Engineer: What surface of the target does this binder cover?

Analyst: It covers several strands and their neighbouring loops on a bacterial cupin type-2 domain-containing protein, a patch that mixes hydrophobic and polar side chains. All structures and outcomes here are computed predictions, not measurements.

Engineer: The target sequence is MALVHAQPLDVINVHPLAGKLHEVKTHSLLKTGNLQLMRLVLAAGQTVPEHHVPGEITIQCLEGEAVVTTPGREVLLRVGQLTALPPREPHGLEARTDASLLVTILLHA

The starting design, an 82-residue minibinder, is MSIEEQLEDFLYQLENDEEGRKRLEKALEKASEESVLAYLVFPFLVYADDPEFSEEDLDAINDFLRRYIREERRRLRKRKKR

Folding the sequences together gives this model.
Amino acid sequence: MALVHAQPLDVINVHPLAGKLHEVKTHSLLKTGNLQLMRLVLAAGQTVPEHHVPGEITIQCLEGEAVVTTPGREVLLRVGQLTALPPREPHGLEARTDASLLVTILLHA
Amino acid sequence: MSIEEQLEDFLYQLENDEEGRKRLEKALEKASEESVLAYLVFPFLVYADDPEFSEEDLDAINDFLRRYIREERRRLRKRKKR
Repeated sequence: MALVHAQPLDVINVHPLAGKLHEVKTHSLLKTGNLQLMRLVLAAGQTVPEHHVPGEITIQCLEGEAVVTTPGREVLLRVGQLTALPPREPHGLEARTDASLLVTILLHA
Repeated sequence: MSIEEQLEDFLYQLENDEEGRKRLEKALEKASEESVLAYLVFPFLVYADDPEFSEEDLDAINDFLRRYIREERRRLRKRKKR
């Protein structure tokens, strides 16, 4: 499915991809001047090495399980759970199972 | 700019940022190819002004970055042979 960015008031479907999970790559759902939404798709055991973004970020597990790691802390996210990080907070990810996650980024600090 | 030009510019900026380069090299040494790919794809999609990419474009982006990763690992292996 070609993923055209959502327009204002468009309904964005973030349901689990389930059997299609292996067919979908990480992609952007929406980007405005201040906000970006992305679906992150990870296979079991795949990581996203430590990085940061300029603004605040939330990471929500849409399916599967994933660990979010920050300096000195880590949390496990199960389906439906999310965490938020302050601007420029270094973080990494590890998928414990096949997973997809909704990432929301405030593009400015 | 074309997708390839945007990828080249993105990687140039990453390589010329001291902290970015160090993190990339650490990832290339320690992480799987798929993890390094995720590490590059995610920030590239943030970097791009208009990341509304088709499935074919995403395939091309991922393919480009896999080739880059493989070439960079080869360079690091040569550098570590002393």

Call the best design so far the template. Suppose binder substitution E34A were present. Would this become a poorer binder?

Analyst: No, it is predicted to be about as good, so the template stays. Both residues, in helix 3, rest against target Q46 and hydrogen-bond to it through their backbone, which may explain why the carboxylate is dispensable.

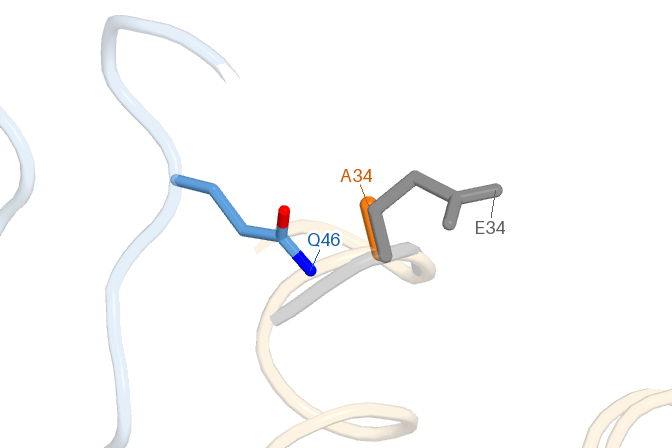
Binder E34A beside target Q46, with the old side chain gray, the new one orange and target residues blue. Only one of the repeated predictions is pictured each time, with dashes for its possible hydrogen bonds; the text counts only contacts that most of the models share.

Engineer: Does N62D improve recognition of the target?

Analyst: No, predicted recognition is essentially unchanged, and the variant is not kept. In helix 4, aspartate preserves asparagine's contact with target K25 and adds a salt bridge, while binder L58 also reaches that lysine. The cost of taking charges out of water may cancel the gain.

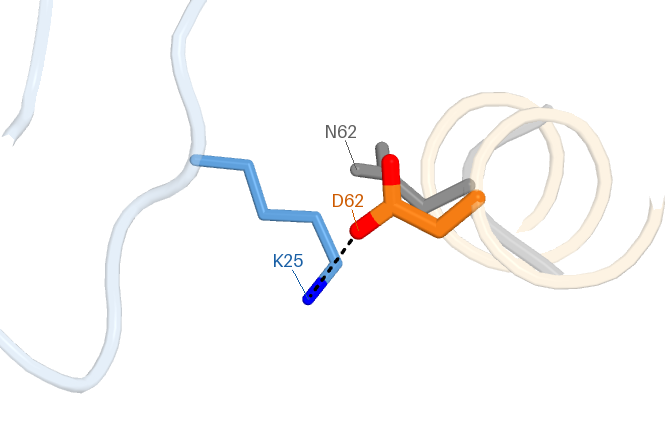
Binder N62D beside target K25.

Engineer: Before I put V46A on the order sheet, does it hurt binding?

Analyst: Yes, predicted binding suffers. Binder V46, in helix 3, makes a backbone hydrogen bond to target K31. Alanine loses it and only grazes target K31, Q36, M38 and I105, although binder L58 gains contact with target L3. Side-chain bulk may help seat this part of the helix.

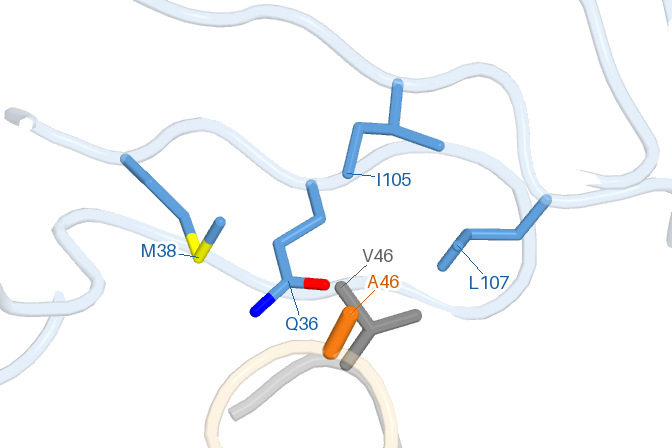
Binder V46A with target Q36, M38, I105 and L107.

Engineer: Is E34Y with A48Q an upgrade over the template?

Analyst: No, it is a large predicted downgrade. In the template, binder E34 meets target Q46, and the loop residue A48 hydrogen-bonds through its backbone to target K31. The variant cannot be placed reliably on the target, so contacts do not explain the loss, and neither substitution can be singled out.

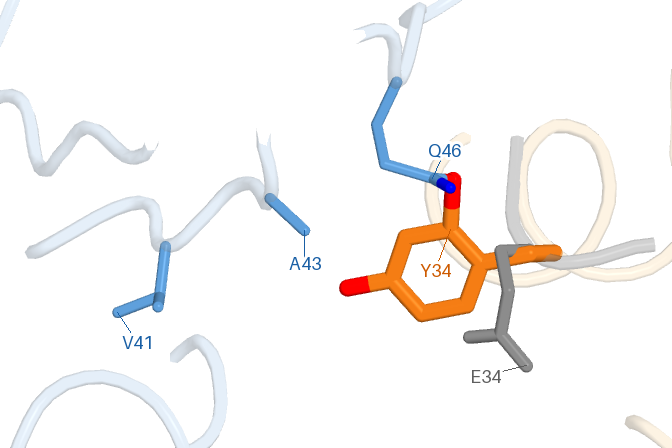
Binder E34Y with target V41, A43 and Q46.

Engineer: What would you expect L45V to do to binding strength, if anything?

Analyst: Probably weaken it greatly. Binder L45, in helix 3, lies against target T26, H27 and M38, with a backbone hydrogen bond to target Q36. Valine is shorter and, being branched near the backbone, less suited to a helix. Either could matter, but the variant has no dependable modelled position to inspect.

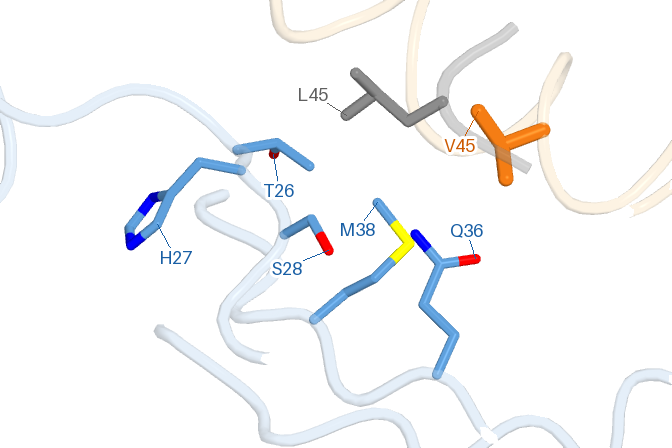
Binder L45V with target T26, H27, Q36 and M38.

Engineer: Suppose S35A and L45M were both present. Would the binder be poorer?

Analyst: Yes, it is predicted to be poorer. Binder S35, in helix 3, hydrogen-bonds to both the backbone and side chain of target T47; alanine still touches it but has no hydroxyl. Methionine keeps target Q36 and M38 but loses T26 and H27, while binder L58 picks up target L3. Either set of losses could be responsible.

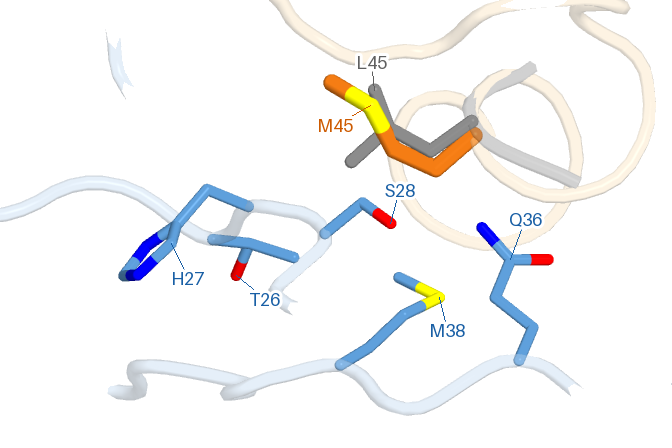
Binder L45M with target T26, H27, Q36 and M38.

Engineer: Does Y39N confer better recognition?

Analyst: No, predicted recognition worsens. Binder Y39, in helix 3, leans on target P49. Asparagine keeps that contact and even adds a hydrogen bond to the proline's backbone. A proline ring pairs well with broad nonpolar surfaces, so the new bond probably fails to repay the loss of tyrosine's.

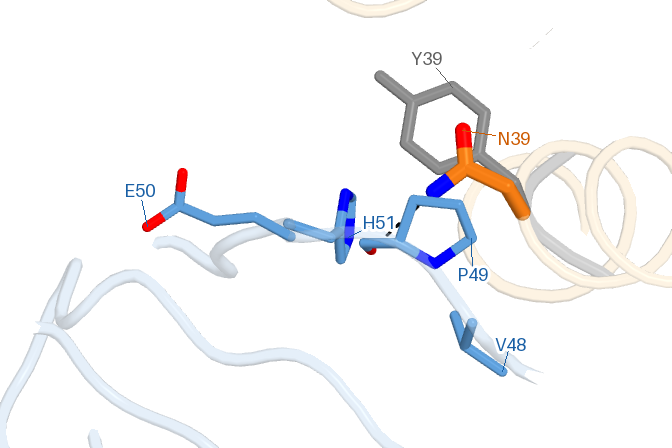
Binder Y39N with target V48, P49, E50 and H51.

Engineer: Before I order E34D with S35E, does that pair hurt binding?

Analyst: Yes, binding is expected to suffer. How this variant sits on the target is uncertain, so the fate of the contacts with target Q46 and T47 is unknown. A long, charged glutamate may be unable to reproduce serine's close hydrogen bonds, but the aspartate could contribute too.

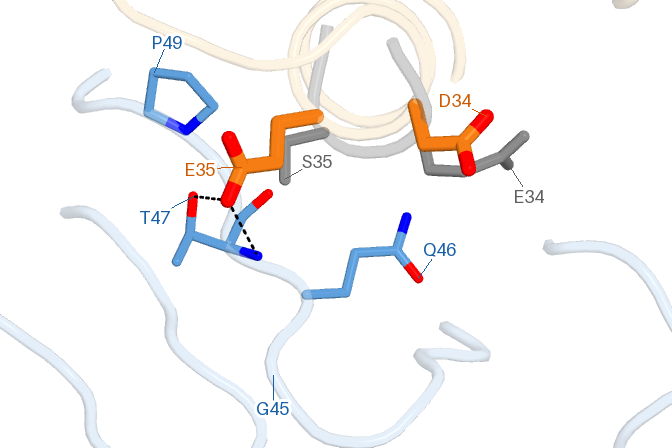
Binder S35E and E34D with target G45, Q46, T47 and P49.

Engineer: Is R23H with V46E an upgrade?

Analyst: No, it is a predicted downgrade. In the template, binder R23 in helix 2 forms a salt bridge with target E50 and hydrogen-bonds to its backbone, while binder V46 bonds to target K31. No trustworthy arrangement emerges for the variant. Glutamate may bring charge too near hydrophobic target M38 and I105, though this pair cannot isolate that effect.

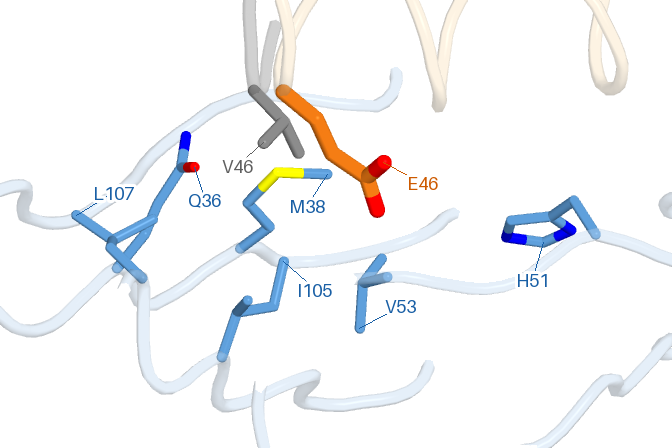
Binder V46E with target M38, V53, I105 and L107.

Engineer: What would you expect from P43F together with E52N?

Analyst: Probably much stronger binding, and this variant becomes the template. Binder P43 has no steady target contact, whereas phenylalanine reaches target H51. Nearby, binder Y39 gains target V48, and binder F42 trades target H51 and V103 for L40 and V53. In the loop, binder N52 keeps glutamate's contacts with target V4 and H5, including the hydrogen bond to the H5 backbone. Replacing a proline within helix 3 plausibly improves both helix geometry and packing, but neither substitution is tested alone.

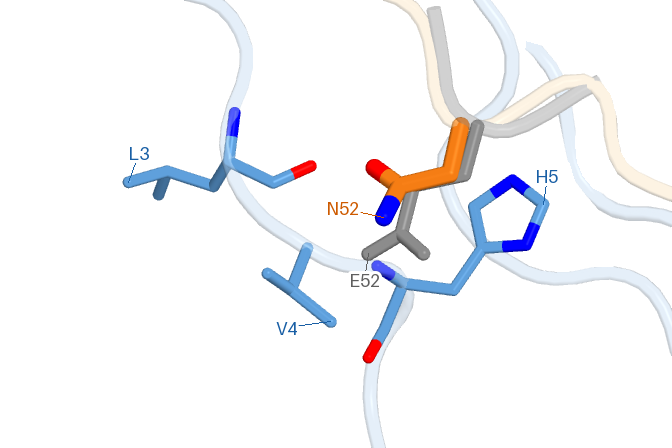
Binder E52N with target L3, V4 and H5.

Engineer: Suppose F42W and D59W were added to that template. Would it bind more poorly?

Analyst: Yes, the prediction is poorer. Binder W42, in helix 3, keeps target M38, L40 and I105, loses V53 and adds H51, I57 and V103. In helix 4, W59 replaces a salt bridge to target K25 with simple packing. Other contacts shift too, with binder R23 exchanging its salt bridge to target E50 for a hydrogen bond to H52. Added bulk or lost charge pairing may outweigh the wider contact.

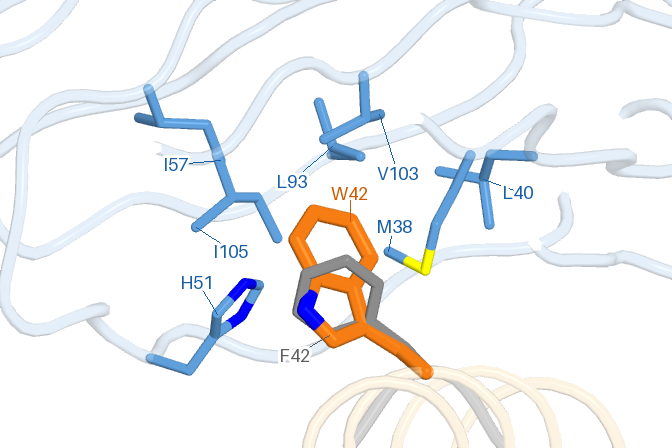
Binder F42W with target M38, L40, H51, I57, V103 and I105.

Engineer: Does R23D improve recognition?

Analyst: No, predicted recognition is about the same, so arginine stays. Aspartate gives up the salt bridge and hydrogen bond to target E50, which it scarcely reaches, and the contact with target H51. Binder N52 also loses target V4. Those interactions apparently add little, which points toward V46E as the likelier problem in its pairing with R23H.

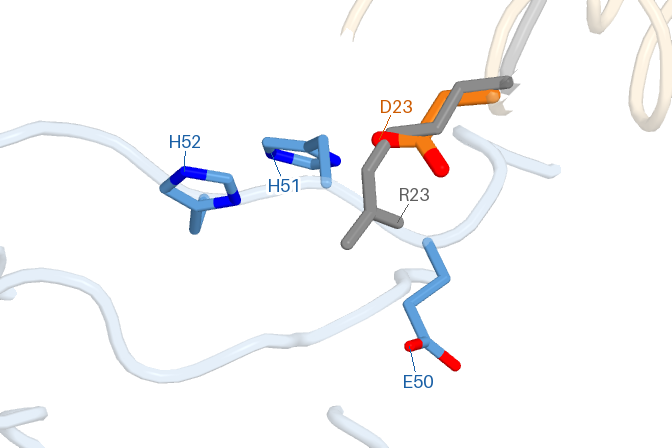
Binder R23D with target E50, H51 and H52.

Engineer: Before V46Y goes on the order sheet, does it hurt binding?

Analyst: No, it is predicted to help, and it joins P43F and E52N in the template. Tyrosine keeps the backbone hydrogen bond to target K31 and extends onto target V53, I105 and L107. Its ring seems to cover a hydrophobic patch that valine and alanine are too short to fill. The gain comes despite binder F42 losing target L40 and binder N52 losing target V4.

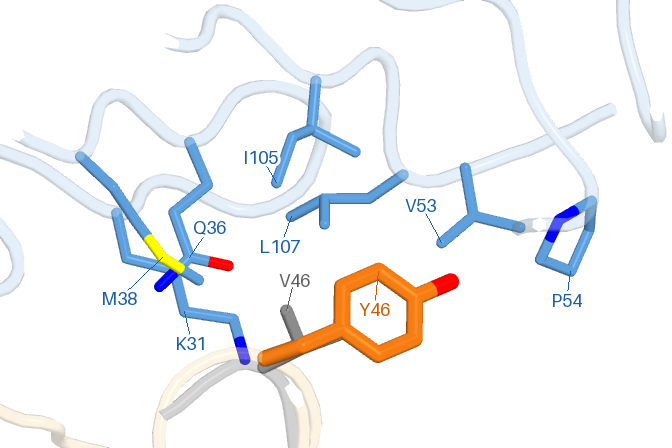
Binder V46Y with target K31, V53, I105 and L107.

Engineer: Is Y39M with N62E an upgrade over this template?

Analyst: No, it is a large predicted downgrade. Binder Y39 now touches target P49 and H51, and methionine retains only P49. Binder E62 forms a salt bridge with target K25 in place of asparagine's packing. Binder E34 also stops resting against target Q46, and binder F43 against target V53. The interface may be shifting, but this pair does not show which substitution drives it.

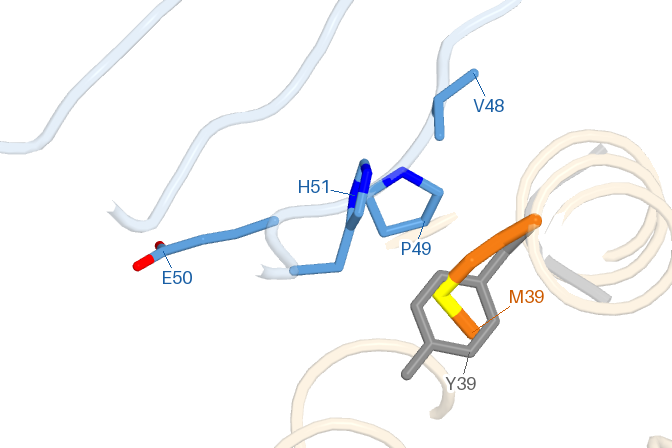
Binder Y39M with target V48, P49, E50 and H51.

Engineer: What would you expect if Y39M came with D49P instead?

Analyst: Probably no real change in binding, so the template stays. Methionine again keeps only target P49, and binder loop position 49 just brushes target K31 either way. Binder R23 loses its bonds to target E50, while binder E19 gains a hydrogen bond to target H52 and binder S35 meets target P49. Methionine is therefore tolerable here, casting suspicion on N62E in the previous variant, unless D49P compensates. Since N62D is neutral on the starting template, charge alone seems an unlikely explanation.

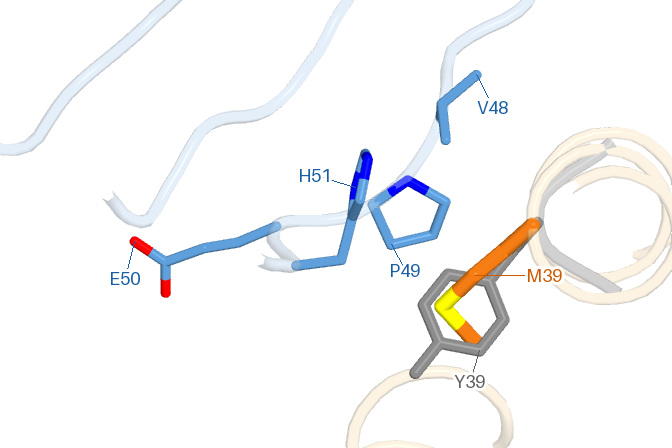
Binder Y39M beside target V48, P49, E50 and H51.

Engineer: Suppose K26R were present. Would the binder be poorer?

Analyst: No, it is predicted to be about as good, and lysine stays. Neither side chain at this helix 2 position makes lasting contact with the target, and both carry a positive charge.

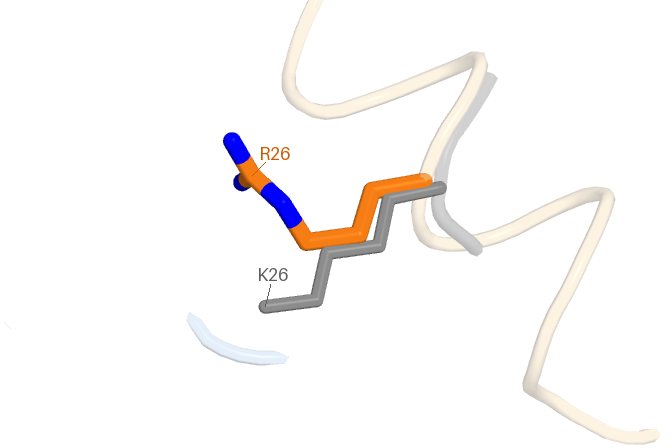
Binder K26R, with no target residue close enough to be drawn.

Engineer: Which design is best overall?

Analyst: The one carrying P43F, V46Y and E52N. It is predicted to bind far better than the start, and its interface is modelled with confidence. Its sequence is MSIEEQLEDFLYQLENDEEGRKRLEKALEKASEESVLAYLVFFFLYYADDPNFSEEDLDAINDFLRRYIREERRRLRKRKKR

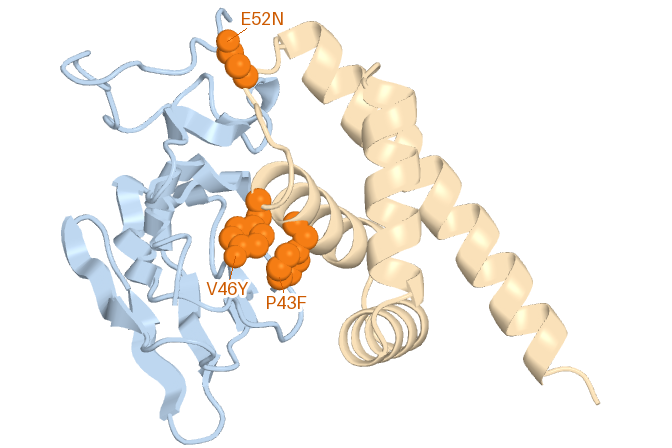
The final complex, with the target pale blue, the binder pale orange and side chains that differ from the start as orange spheres.

Engineer: So what does this target want from a binder?

Analyst: The predictions favor a broad hydrophobic face on helix 3. Binder F42, F43 and Y46 together lay aromatic rings over target M38, H51, V53, I105 and L107. Leucine suits position 45, spanning target T26, H27 and M38. Position 39 appears to need a sizeable, largely nonpolar side chain against target P49, and serine at 35 supplies hydrogen bonds to target T47. Around that core, binder N52 meets target H5 and binder D59 pairs with target K25, though their separate value is untested.

The predictions argue against alanine at binder position 46, valine at 45 and asparagine at 39. Tryptophan at 42 or 59 and glutamate at 35, 46 or 62 are suspect, as are E34Y and A48Q, but only from paired substitutions. Adding a salt bridge with N62D or removing one with R23D changes little, so well-fitted hydrophobic coverage looks more valuable than extra charge pairs.